Q: Which surface of the target, UPF0342 protein TherJR_2591 from Thermincola, does this nanobody cover? Here are the two chains, each numbered straight along the sequence shown, not by an antibody scheme.
Target: MNVYDLAHNLARAIRENEYYKEFARAKKLIDGDAEAKKILTDFRNRQMEVEKARLLGQKPPADKMEALHKMQEIITANQKIKSYLEAEFKFGRLMADIQKIIGEGLDLFEKNA
Starting nanobody: EVQLVESGGGLVQAGGSLRLFCAASGFDLGGHTTAWLRQAPGKRREWVALILGPFQKAYADSVKDRFTISRDNAKNTVSLQMNSLKPEDTAIYFCARRISDDLVLWGQGTQVTVSS

Computed backbone of the complex, before any changes:
């Protein structure tokens, strides 16, 4: 069994997977739409600011929360962006599952006591 | 029991490297925001790096290009690779995870000391 050949086969199978294809198509549509790309970037930035506050145990500023809520409405109404986020989640889950499968039983690199 | 446990801290010379680990037990790290925070003596706790969603990572400006956050879904851990360490990186480093809108889970912290 050649582990490199199997790894290449896995990489090809990932590229042929419907979750990857959906994500790639959705990304291409976003990349070709400057307005959608700006909206997605702004949404990510607002999410990040709220998450930083919450992770530090702080109450997110009311204006940041309101801005995030407004962006969520815009995201929900924009099918191109909504589809991109849904496809990203599904593909992300696929990759996490694959990583989990590959890594199970590999304990030569244990990092914690 | 649901907890986060940090490890990998220690004493290192300026310019050196350390890798911190955050191990989760009682829940799966995947799908949730996980972050590294730090607190230097006499200073407020600050965020260092985080993973948002499946692919999004962010870093504080002071550590950008020197630190790398990674998630290992097989071991249910998040790590922070810290390169080119400076004395101002000296702090207790905490792993944090948002469990719900109102609840953030914190680890106990691991000390990183960078000597000049």
């Amino acid at each position: 069994m050649n582990v490199y050949d199997l790894a290449h086969n896995l990489a090809r199978a990932i590229r042929e997977n419907e979750y990857y294809k959906e994500f790639a198509r959705a990304k291409k549509l976003i990349d070709g739409d400057a307005e959608a790309k700006k909206i997605l970037t702004d949404f990510r930035n607002r999410q990040m600011e709220v998450e930083k506050a919450r992770l530090l145990g702080q109450k997110p500023p009311a204006d940041k929360m309101e801005a995030l809520h407004k962006m969520q409405e815009i995201i929900t109404a924009n099918q191109k962006i909504k589809s991109y986020l849904e496809a990203e989640f599904k593909f992300g889950r696929l990759m996490a599952d694959i990583q989990k499968i590959i890594g199970e039983g590999l304990d030569l690199f244990e990092k914690n006591a | 029991e649901v907890q986060l446990v940090e490890s990998g801290g220690g004493l290192v010379q300026a310019g050196g490297s350390l890798r911190l680990f955050c191990a989760a037990s009682g829940f799966d790290l995947g799908g949730h925001t996980t972050a590294w925070l730090r607190q230097a003596p006499g200073k407020r706790r600050e965020w260092v790096a985080l993973i948002l969603g499946p692919f999004q990572k962010a870093y504080a400006d002071s550590v950008k290009d020197r630190f790398t956050i990674s998630r290992d879904n097989a071991k249910n851990t998040v790590s922070l690779q810290m390169n080119s360490l400076k004395p101002e990186d000296t702090a207790i480093y905490f792993c944090a995870r948002r469990i719900s809108d109102d609840l953030v889970l914190w680890g106990q912290g691991t000390q990183v000391t960078v000597s000049s």

A: It covers a mostly helical face: the target's Phe23, the stretch from Arg44 to Gly57, and the stretch from Glu88 to Gly103. That face mixes greasy residues (Met48, Leu55, Leu56, Phe89, Phe91) with charged ones (Arg44, Glu51, Arg54, Glu88, Arg93, Lys100). In the starting binder, CDR2 does much of the work: Phe55 lies against the target's Phe23, Glu88, Phe91 and Gly92. In CDR3, Arg98 forms a salt bridge with the target's Glu51. Framework residue Asn73 hydrogen-bonds to the target's Gln99. Every pose and every effect on binding here is a computational call, drawn from how a structure prediction model rates the interface, not a measurement.

Q: Take a mutant with Ala35Gln in CDR1, Phe55Trp in CDR2 and Arg98Gly in CDR3. How does it compare with the start?

A: It is far less likely to bind, by the model. Ala35 sits on the target's Leu55, Phe55 fills the patch around Phe91, and Arg98 pairs with Glu51. The mutant's own placement is too uncertain to read new contacts. One possible strain is size, since Trp and Gln are bulkier than the residues they replace. The start remains the best design so far.

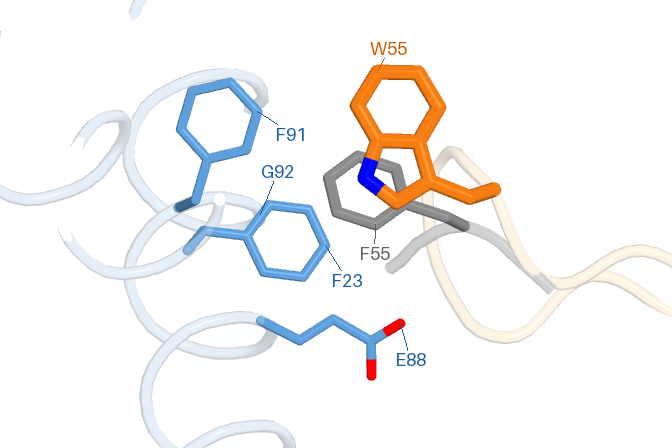
Phe55Trp laid onto the earlier design's pose, with the old side chain gray, the new one orange and the target's Phe23, Glu88, Phe91 and Gly92 blue. In every panel, a dashed line is a polar contact in that particular model; only those that persist from model to model count as bonds in the text.

Q: What if Phe55 becomes Ala, alongside Asp28Ser in CDR1 and Arg97Ile in CDR3?

A: Predicted binding is reduced, so the start stands. Asp28 and Arg97 make only marginal contact with the target, at Lys100 and Leu55 respectively, whereas Phe55 is well packed. Ala has no ring to cover the target's Phe23 and Phe91, which probably matters, but the three replacements are not separated and the new pose is unreliable.

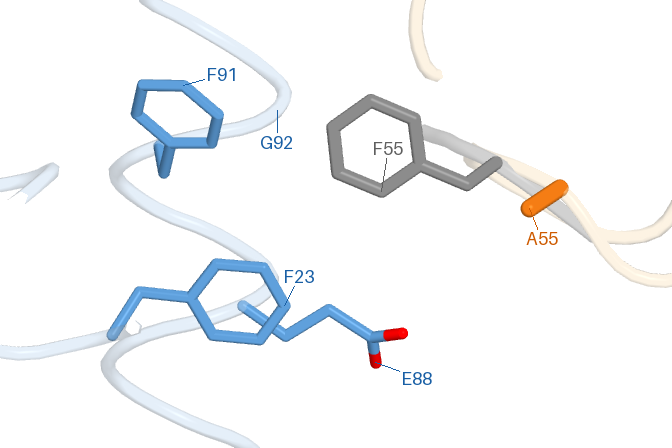
Phe55Ala beside the target's Phe23, Glu88, Phe91 and Gly92.

Q: And Phe55Ser, combined with Ala35Lys in CDR1 and Asp101Ala in CDR3?

A: By the model, this mutant is much less likely to bind, and it is dropped. Ser is small and polar where Phe gave the target an aromatic face, and Lys puts a charge where Ala35 met the target's greasy Leu55. Either could hurt. Asp101 only grazes the target's Arg54. No trustworthy pose shows what the new side chains do.

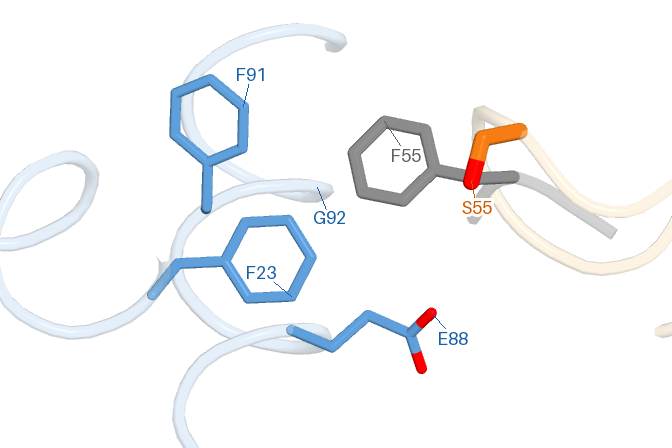
Phe55Ser laid onto the earlier design's pose, near the target's Phe23, Glu88, Phe91 and Gly92.

Q: Next, Phe55Asn in CDR2 with two CDR3 replacements, Ala96Met and Val104Tyr. What happens?

A: Predicted binding is greatly reduced, and the start is kept. Ala96 lightly touches the target's Leu55, and Val104 packs against it; both replacements are larger. Asn55, meanwhile, is polar and lacks a ring for the target's Phe91. That mismatch is a plausible cause, but the modelled arrangement is too unsure to confirm it.

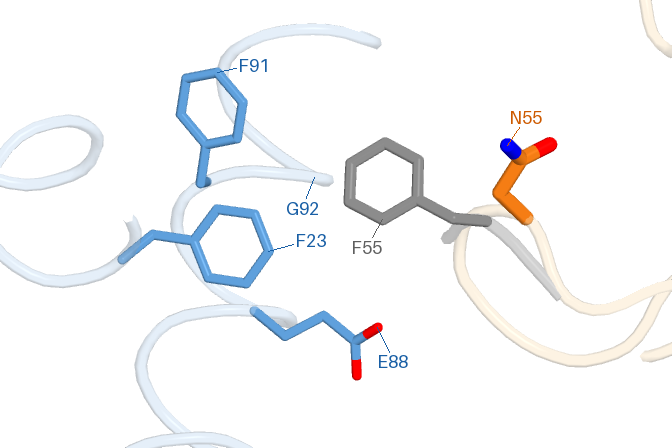
Phe55Asn beside the target's Phe23, Glu88, Phe91 and Gly92.

Q: Would Leu at position 55 keep enough grease, in a mutant that also has Thr33Lys in CDR1 and Arg98Tyr in CDR3?

A: This mutant is far less likely to bind, by the model, and is not carried forward. Leu is apolar but not aromatic, so it may cover the target's Phe23 and Phe91 less well. Thr33 slightly touches the target's Glu51 and Leu55, while Arg98Tyr removes the positive charge facing Glu51. Which change costs most is unclear, as the new contacts cannot be read.

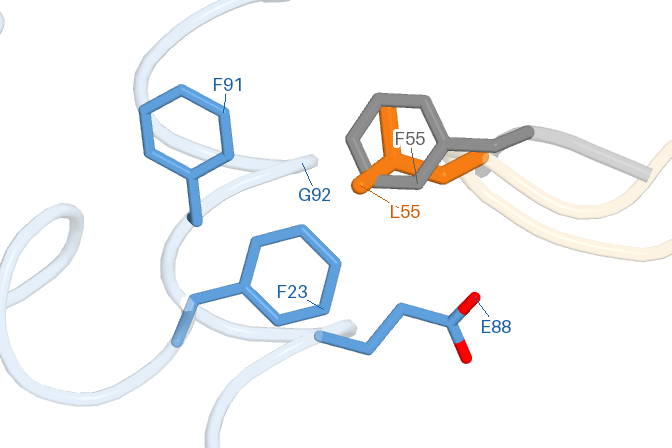
Phe55Leu beside the target's Phe23, Glu88, Phe91 and Gly92.

Q: Now leave Phe55 alone and try Leu50His and Pro54Phe in CDR2 with Arg98Thr in CDR3.

A: Predicted binding is about unchanged, so the start is retained. His50 still rests on the target's Met48. Pro54 touches Glu88 and Gly92; Phe54 instead reaches Phe89, Gly92, Arg93 and Ala96. Thr98 gives up the salt bridge with Glu51 and packs on Leu55. The binder's Asp28 gains a salt bridge with the target's Arg93, but Phe55 loses Phe23. Gains and losses may simply offset each other.

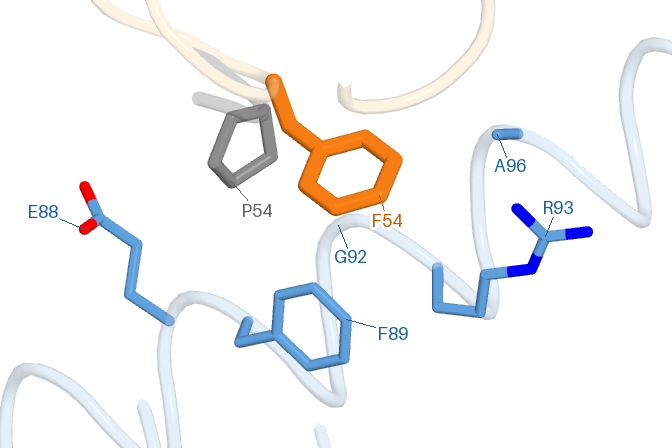
Pro54Phe beside the target's Glu88, Phe89, Gly92, Arg93 and Ala96.

Q: How about Ala35Val in CDR1 with Leu52Asn and Phe55Met in CDR2?

A: Much less likely to bind, by the model; the start remains the reference. Leu52 lies on the target's Gln47, Met48 and Glu51, and Asn is more polar than that partly greasy spot seems to favor. Met55 is apolar but has no ring. With no dependable pose, the blame cannot be divided.

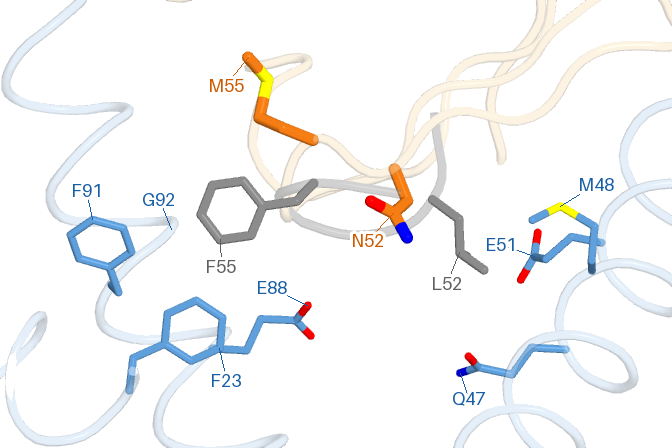
Leu52Asn and Phe55Met laid onto the earlier design's pose, near the target's Phe23, Gln47, Met48, Glu51, Glu88, Phe91 and Gly92.

Q: Gln56 in CDR2 rests on the target's Arg44. What does the single replacement Gln56Phe do?

A: Predicted binding is improved, and Gln56Phe is carried forward in the best design so far. Phe56 still packs on Arg44, probably offering it a broader, aromatic surface. Elsewhere, the binder's Trp106 side chain gains a hydrogen bond to the backbone of the target's Leu55, Thr33 reaches Leu55 and Trp47 reaches Met48, while Leu50 and Leu52 let go of Met48.

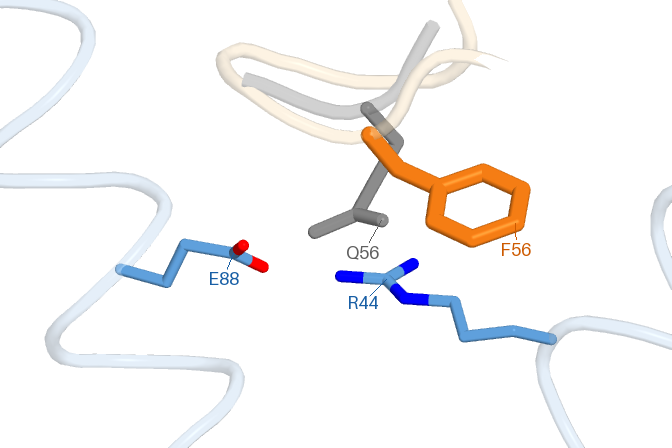
Gln56Phe beside the target's Arg44 and Glu88.

Q: With Phe56 in place, consider Asp28Asn and Thr33Val in CDR1 plus Val104Tyr in CDR3.

A: This mutant is less likely to bind, by the model, and is set aside. Asp28 now has a salt bridge with the target's Lys100; uncharged Asn28 has no lasting contact. Val33 keeps Glu51 but loses Leu55. Tyr104 adds a hydrogen bond to Glu51 and contact with Arg54, yet the binder's Leu37 and Arg45 lose the target's Leu56, and Trp47 loses Met48. The lost charge pair may contribute to the drop.

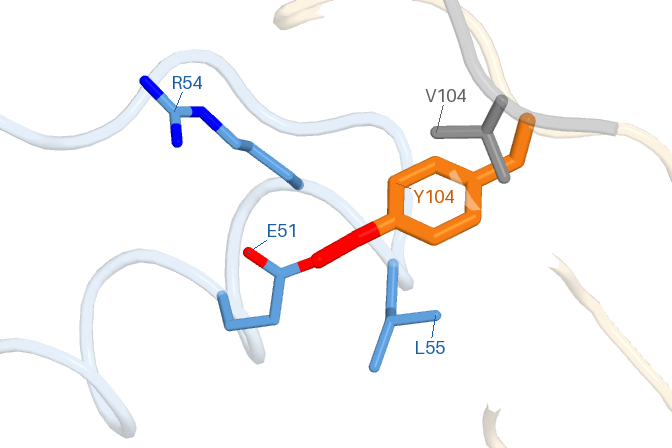
Val104Tyr beside the target's Glu51, Arg54 and Leu55.

Q: Try Thr33Val again, this time with Pro54Tyr in CDR2 and Asp101Arg in CDR3.

A: The model rates this mutant more likely to bind, so all three replacements join Phe56 in the best design so far. Val33 holds both Glu51 and Leu55. Tyr54 trades Pro54's contact with Glu88 for Phe89, Arg93 and Ala96, keeping Gly92; its larger aromatic side chain plausibly helps. Arg101 gives up a salt bridge with the target's Arg54 and now faces a like charge, so the gain comes despite that loss. Phe55 also loses Phe23.

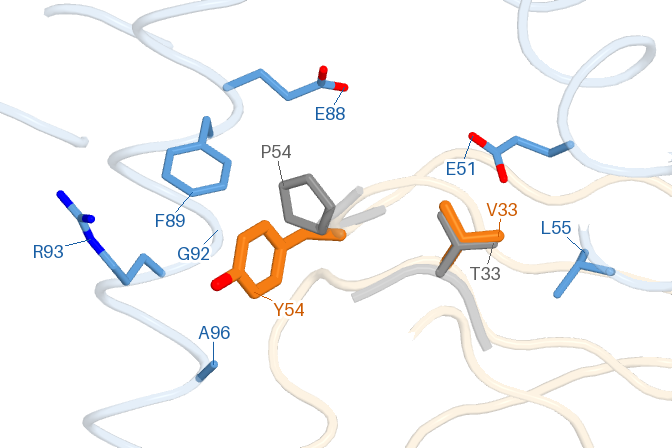
Pro54Tyr and Thr33Val beside the target's Glu51, Leu55, Glu88, Phe89, Gly92, Arg93 and Ala96.

Q: On this new background, what follows from Ala35Tyr in CDR1, Phe55Leu in CDR2 and Ala96Gly in CDR3?

A: Predicted binding falls sharply, and none of the three is kept. Tyr is far bulkier than the Ala35 that sits on the target's Leu55, and Leu55 in the binder lacks the ring that faces the target's Phe91. Either may be at fault. Ala96 has only slight contact to lose, and the mutant's interface is not modelled confidently.

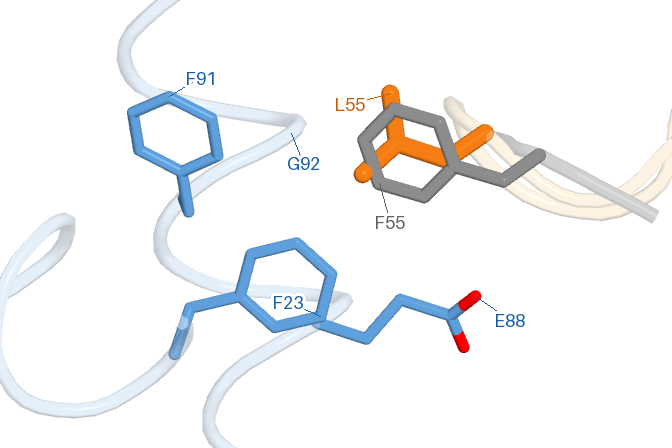
Phe55Leu beside the target's Phe23, Glu88, Phe91 and Gly92.

Q: What does Leu52Met do by itself in CDR2?

A: Predicted binding is essentially unchanged, and Leu52 stays. Both side chains pack on the target's Gln47, and the swap exchanges one apolar residue for another of similar size. The binder's Leu50 loses contact with the target's Leu55, with no clear penalty.

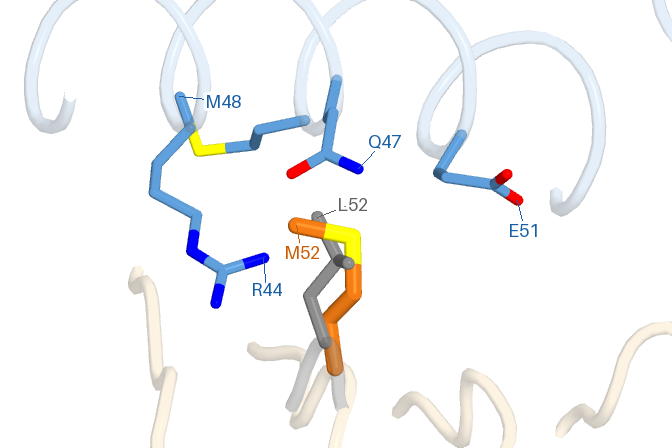
Leu52Met beside the target's Arg44, Gln47, Met48 and Glu51.

Q: And Ala58Pro alone, also in CDR2?

A: No real change in predicted binding, so the best design so far keeps Ala58 for now. Ala and Pro both pack on the target's Met48, which likely explains the tie: one small apolar contact replaces another.

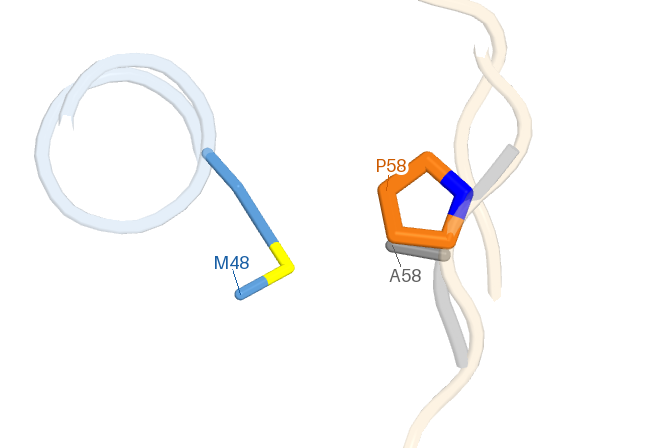
Ala58Pro beside the target's Met48.

Q: Ala96 in CDR3 just brushes the target's Leu55. Does the single replacement Ala96Ser matter?

A: By the model it is about as likely to bind as before, and Ala96 is retained. The Ser side chain gains a hydrogen bond to the backbone of the target's Leu55, but the binder's Leu37 and Leu50 both lose their packing on that residue. The new polar contact may only balance the lost greasy ones.

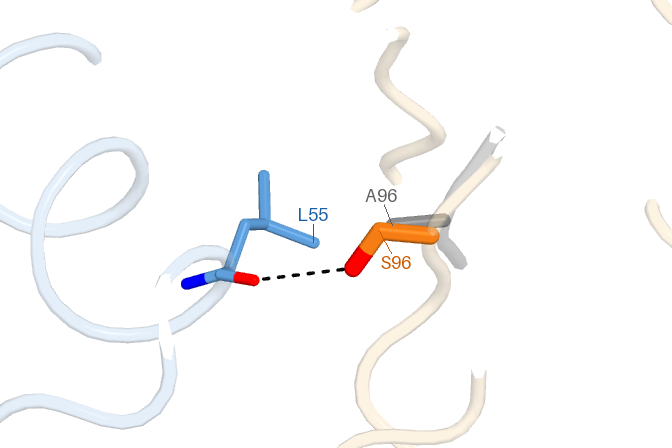
Ala96Ser beside the target's Leu55.

Q: Consider Gly30Glu in CDR1, Ala58Pro in CDR2 and Leu103His in CDR3 together.

A: Predicted binding is improved, and all three enter the best design so far. Gly30 touches nothing steadily; Glu30 packs on the target's Ala96 and forms a salt bridge with Lys100, though Asp97 nearby carries a like charge. The binder's Asp28 loses its own salt bridge with Lys100. Pro58 still sits on Met48, and position 103 has no steady contact before or after. Since Ala58Pro alone changes little, Glu30's new charge pair is a likelier source, but His103 is not ruled out.

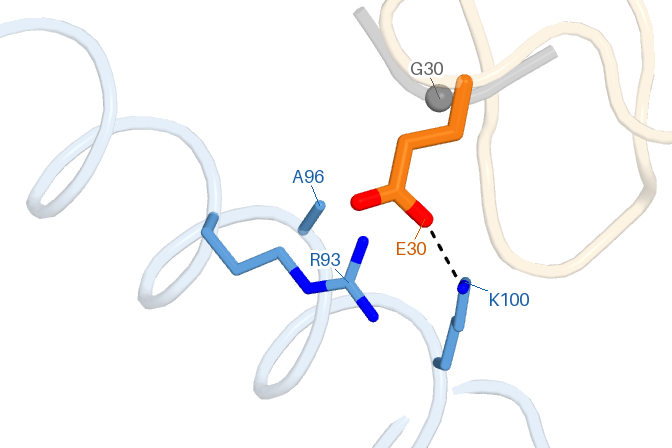
Gly30Glu beside the target's Arg93, Ala96 and Lys100.

Q: Tyr54 now lies on the target's Phe89, Gly92 and Arg93. What does Tyr54Asp do alone?

A: It makes the design far less likely to bind, by the model, so Tyr54 stays. Asp54 touches only Gly92, presumably because it is too small and polar to replace the ring. Glu30 and Asn73 also lose the target's Ala96, and Trp106 loses its hydrogen bond to Leu55's backbone. New contacts from the binder's Leu52 to Met48 and Glu51 do not compensate.

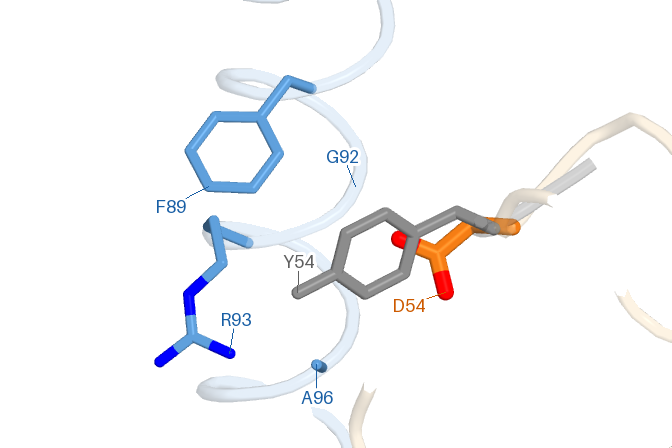
Tyr54Asp beside the target's Phe89, Gly92, Arg93 and Ala96.

Q: What about Ala35Ser in CDR1, Phe55Leu in CDR2 and Val104Ala in CDR3?

A: Predicted binding is strongly reduced, and the mutant is rejected. This time the contacts are visible: the binder's Leu55 touches Phe23, Glu88 and Gly92 but misses Phe91. Ser35 and Ala104 only skim the target's Leu55. Glu30 loses both Ala96 and its salt bridge with Lys100, and Val33 loses Leu55. Less apolar and aromatic cover is a reasonable explanation, shared among the replacements.

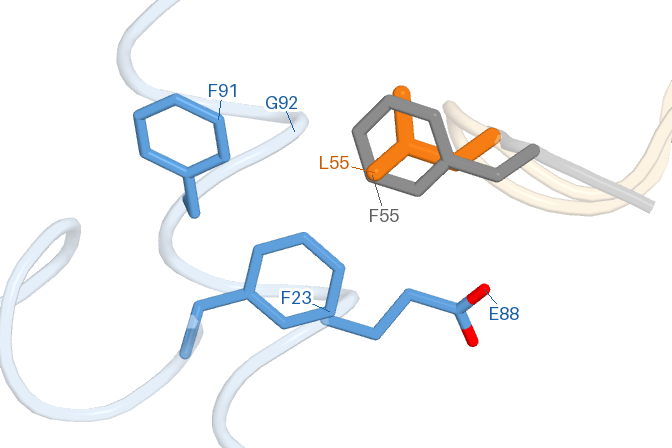
Phe55Leu beside the target's Phe23, Glu88, Phe91 and Gly92.

Q: Suppose Phe55 stays and the replacements are Glu30Ser in CDR1, Phe56Tyr in CDR2 and Arg98His in CDR3.

A: The mutant is less likely to bind, by the model, and is not adopted. Ser30 keeps only a hydrogen bond to the target's Lys100, although Asp28 regains a salt bridge there. Tyr56 still packs on Arg44. His98 swaps the salt bridge with Glu51 for a hydrogen bond and touches Arg54 and Leu55. Weaker charge pairing at positions 30 and 98 may be the cost.

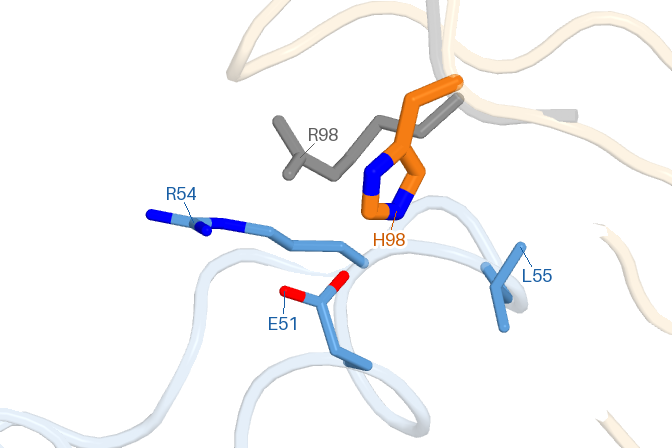
Arg98His beside the target's Glu51, Arg54 and Leu55.

Q: And Ala35Leu in CDR1, Phe55Ser in CDR2 and Arg98Gln in CDR3?

A: Predicted binding is greatly reduced, and the best design so far is unchanged. Leu35 is larger than Ala, Ser55 lacks the ring, and Gln98 cannot form the salt bridge with the target's Glu51. Any of these could contribute; no reliable pose tells them apart.

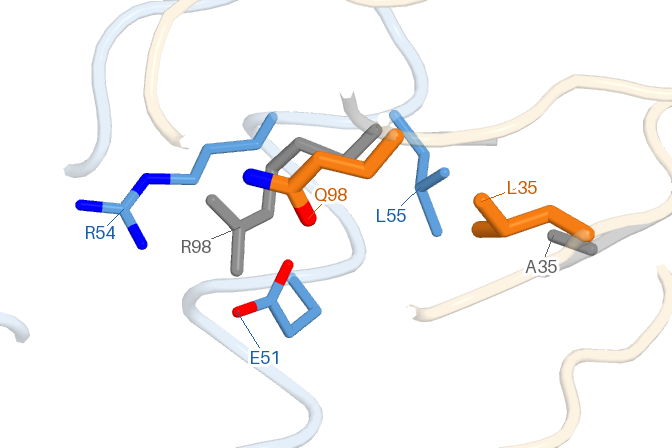
Arg98Gln and Ala35Leu laid onto the earlier design's pose, near the target's Glu51, Arg54 and Leu55.

Q: Which design comes out on top overall?

A: It is the mutant that added Glu30, Pro58 and His103 to Val33, Tyr54, Phe56 and Arg101. The model rates it far more likely to bind than the start, with a confidently predicted interface.
Final nanobody: EVQLVESGGGLVQAGGSLRLFCAASGFDLEGHVTAWLRQAPGKRREWVALILGYFFKPYADSVKDRFTISRDNAKNTVSLQMNSLKPEDTAIYFCARRISRDHVLWGQGTQVTVSS

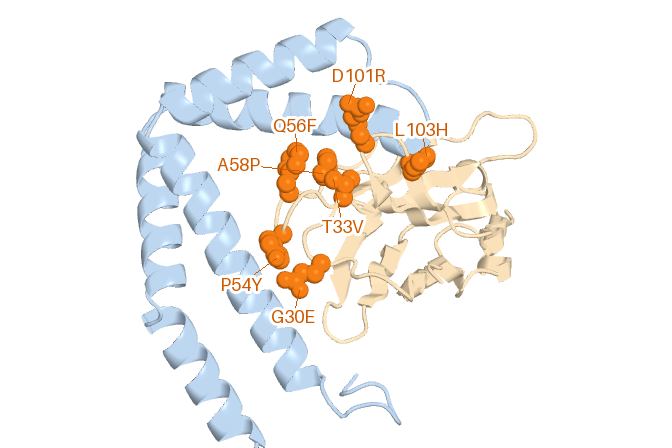
The whole final complex, target pale blue and binder pale orange, with the side chains that differ from the start as orange spheres.

Q: What, then, does this target want from a binder?

A: The predictions favor an aromatic CDR2 tip. Position 54 wants a ring over the target's Phe89, Gly92 and Arg93, and Asp there is the clearest thing to avoid, since it fails alone. Phe at 56 suits Arg44, also on single-replacement evidence. Phe55 looks best left as it is: every mutant that changes it does worse, whether the new residue is larger, smaller, polar or apolar, though always with other replacements.

Charge should match its partner. Glu30 suits Lys100, and Arg98 suits Glu51, but Arg98's importance is less certain because one mutant with Thr98 holds level. Around the target's Leu55, small apolar residues at 33 and 35 serve well; changes at 35 always accompany changes at 55, so their own cost is unknown. Positions 52, 58 and 96 tolerate the modest single replacements Met, Pro and Ser, which makes them quieter places to vary.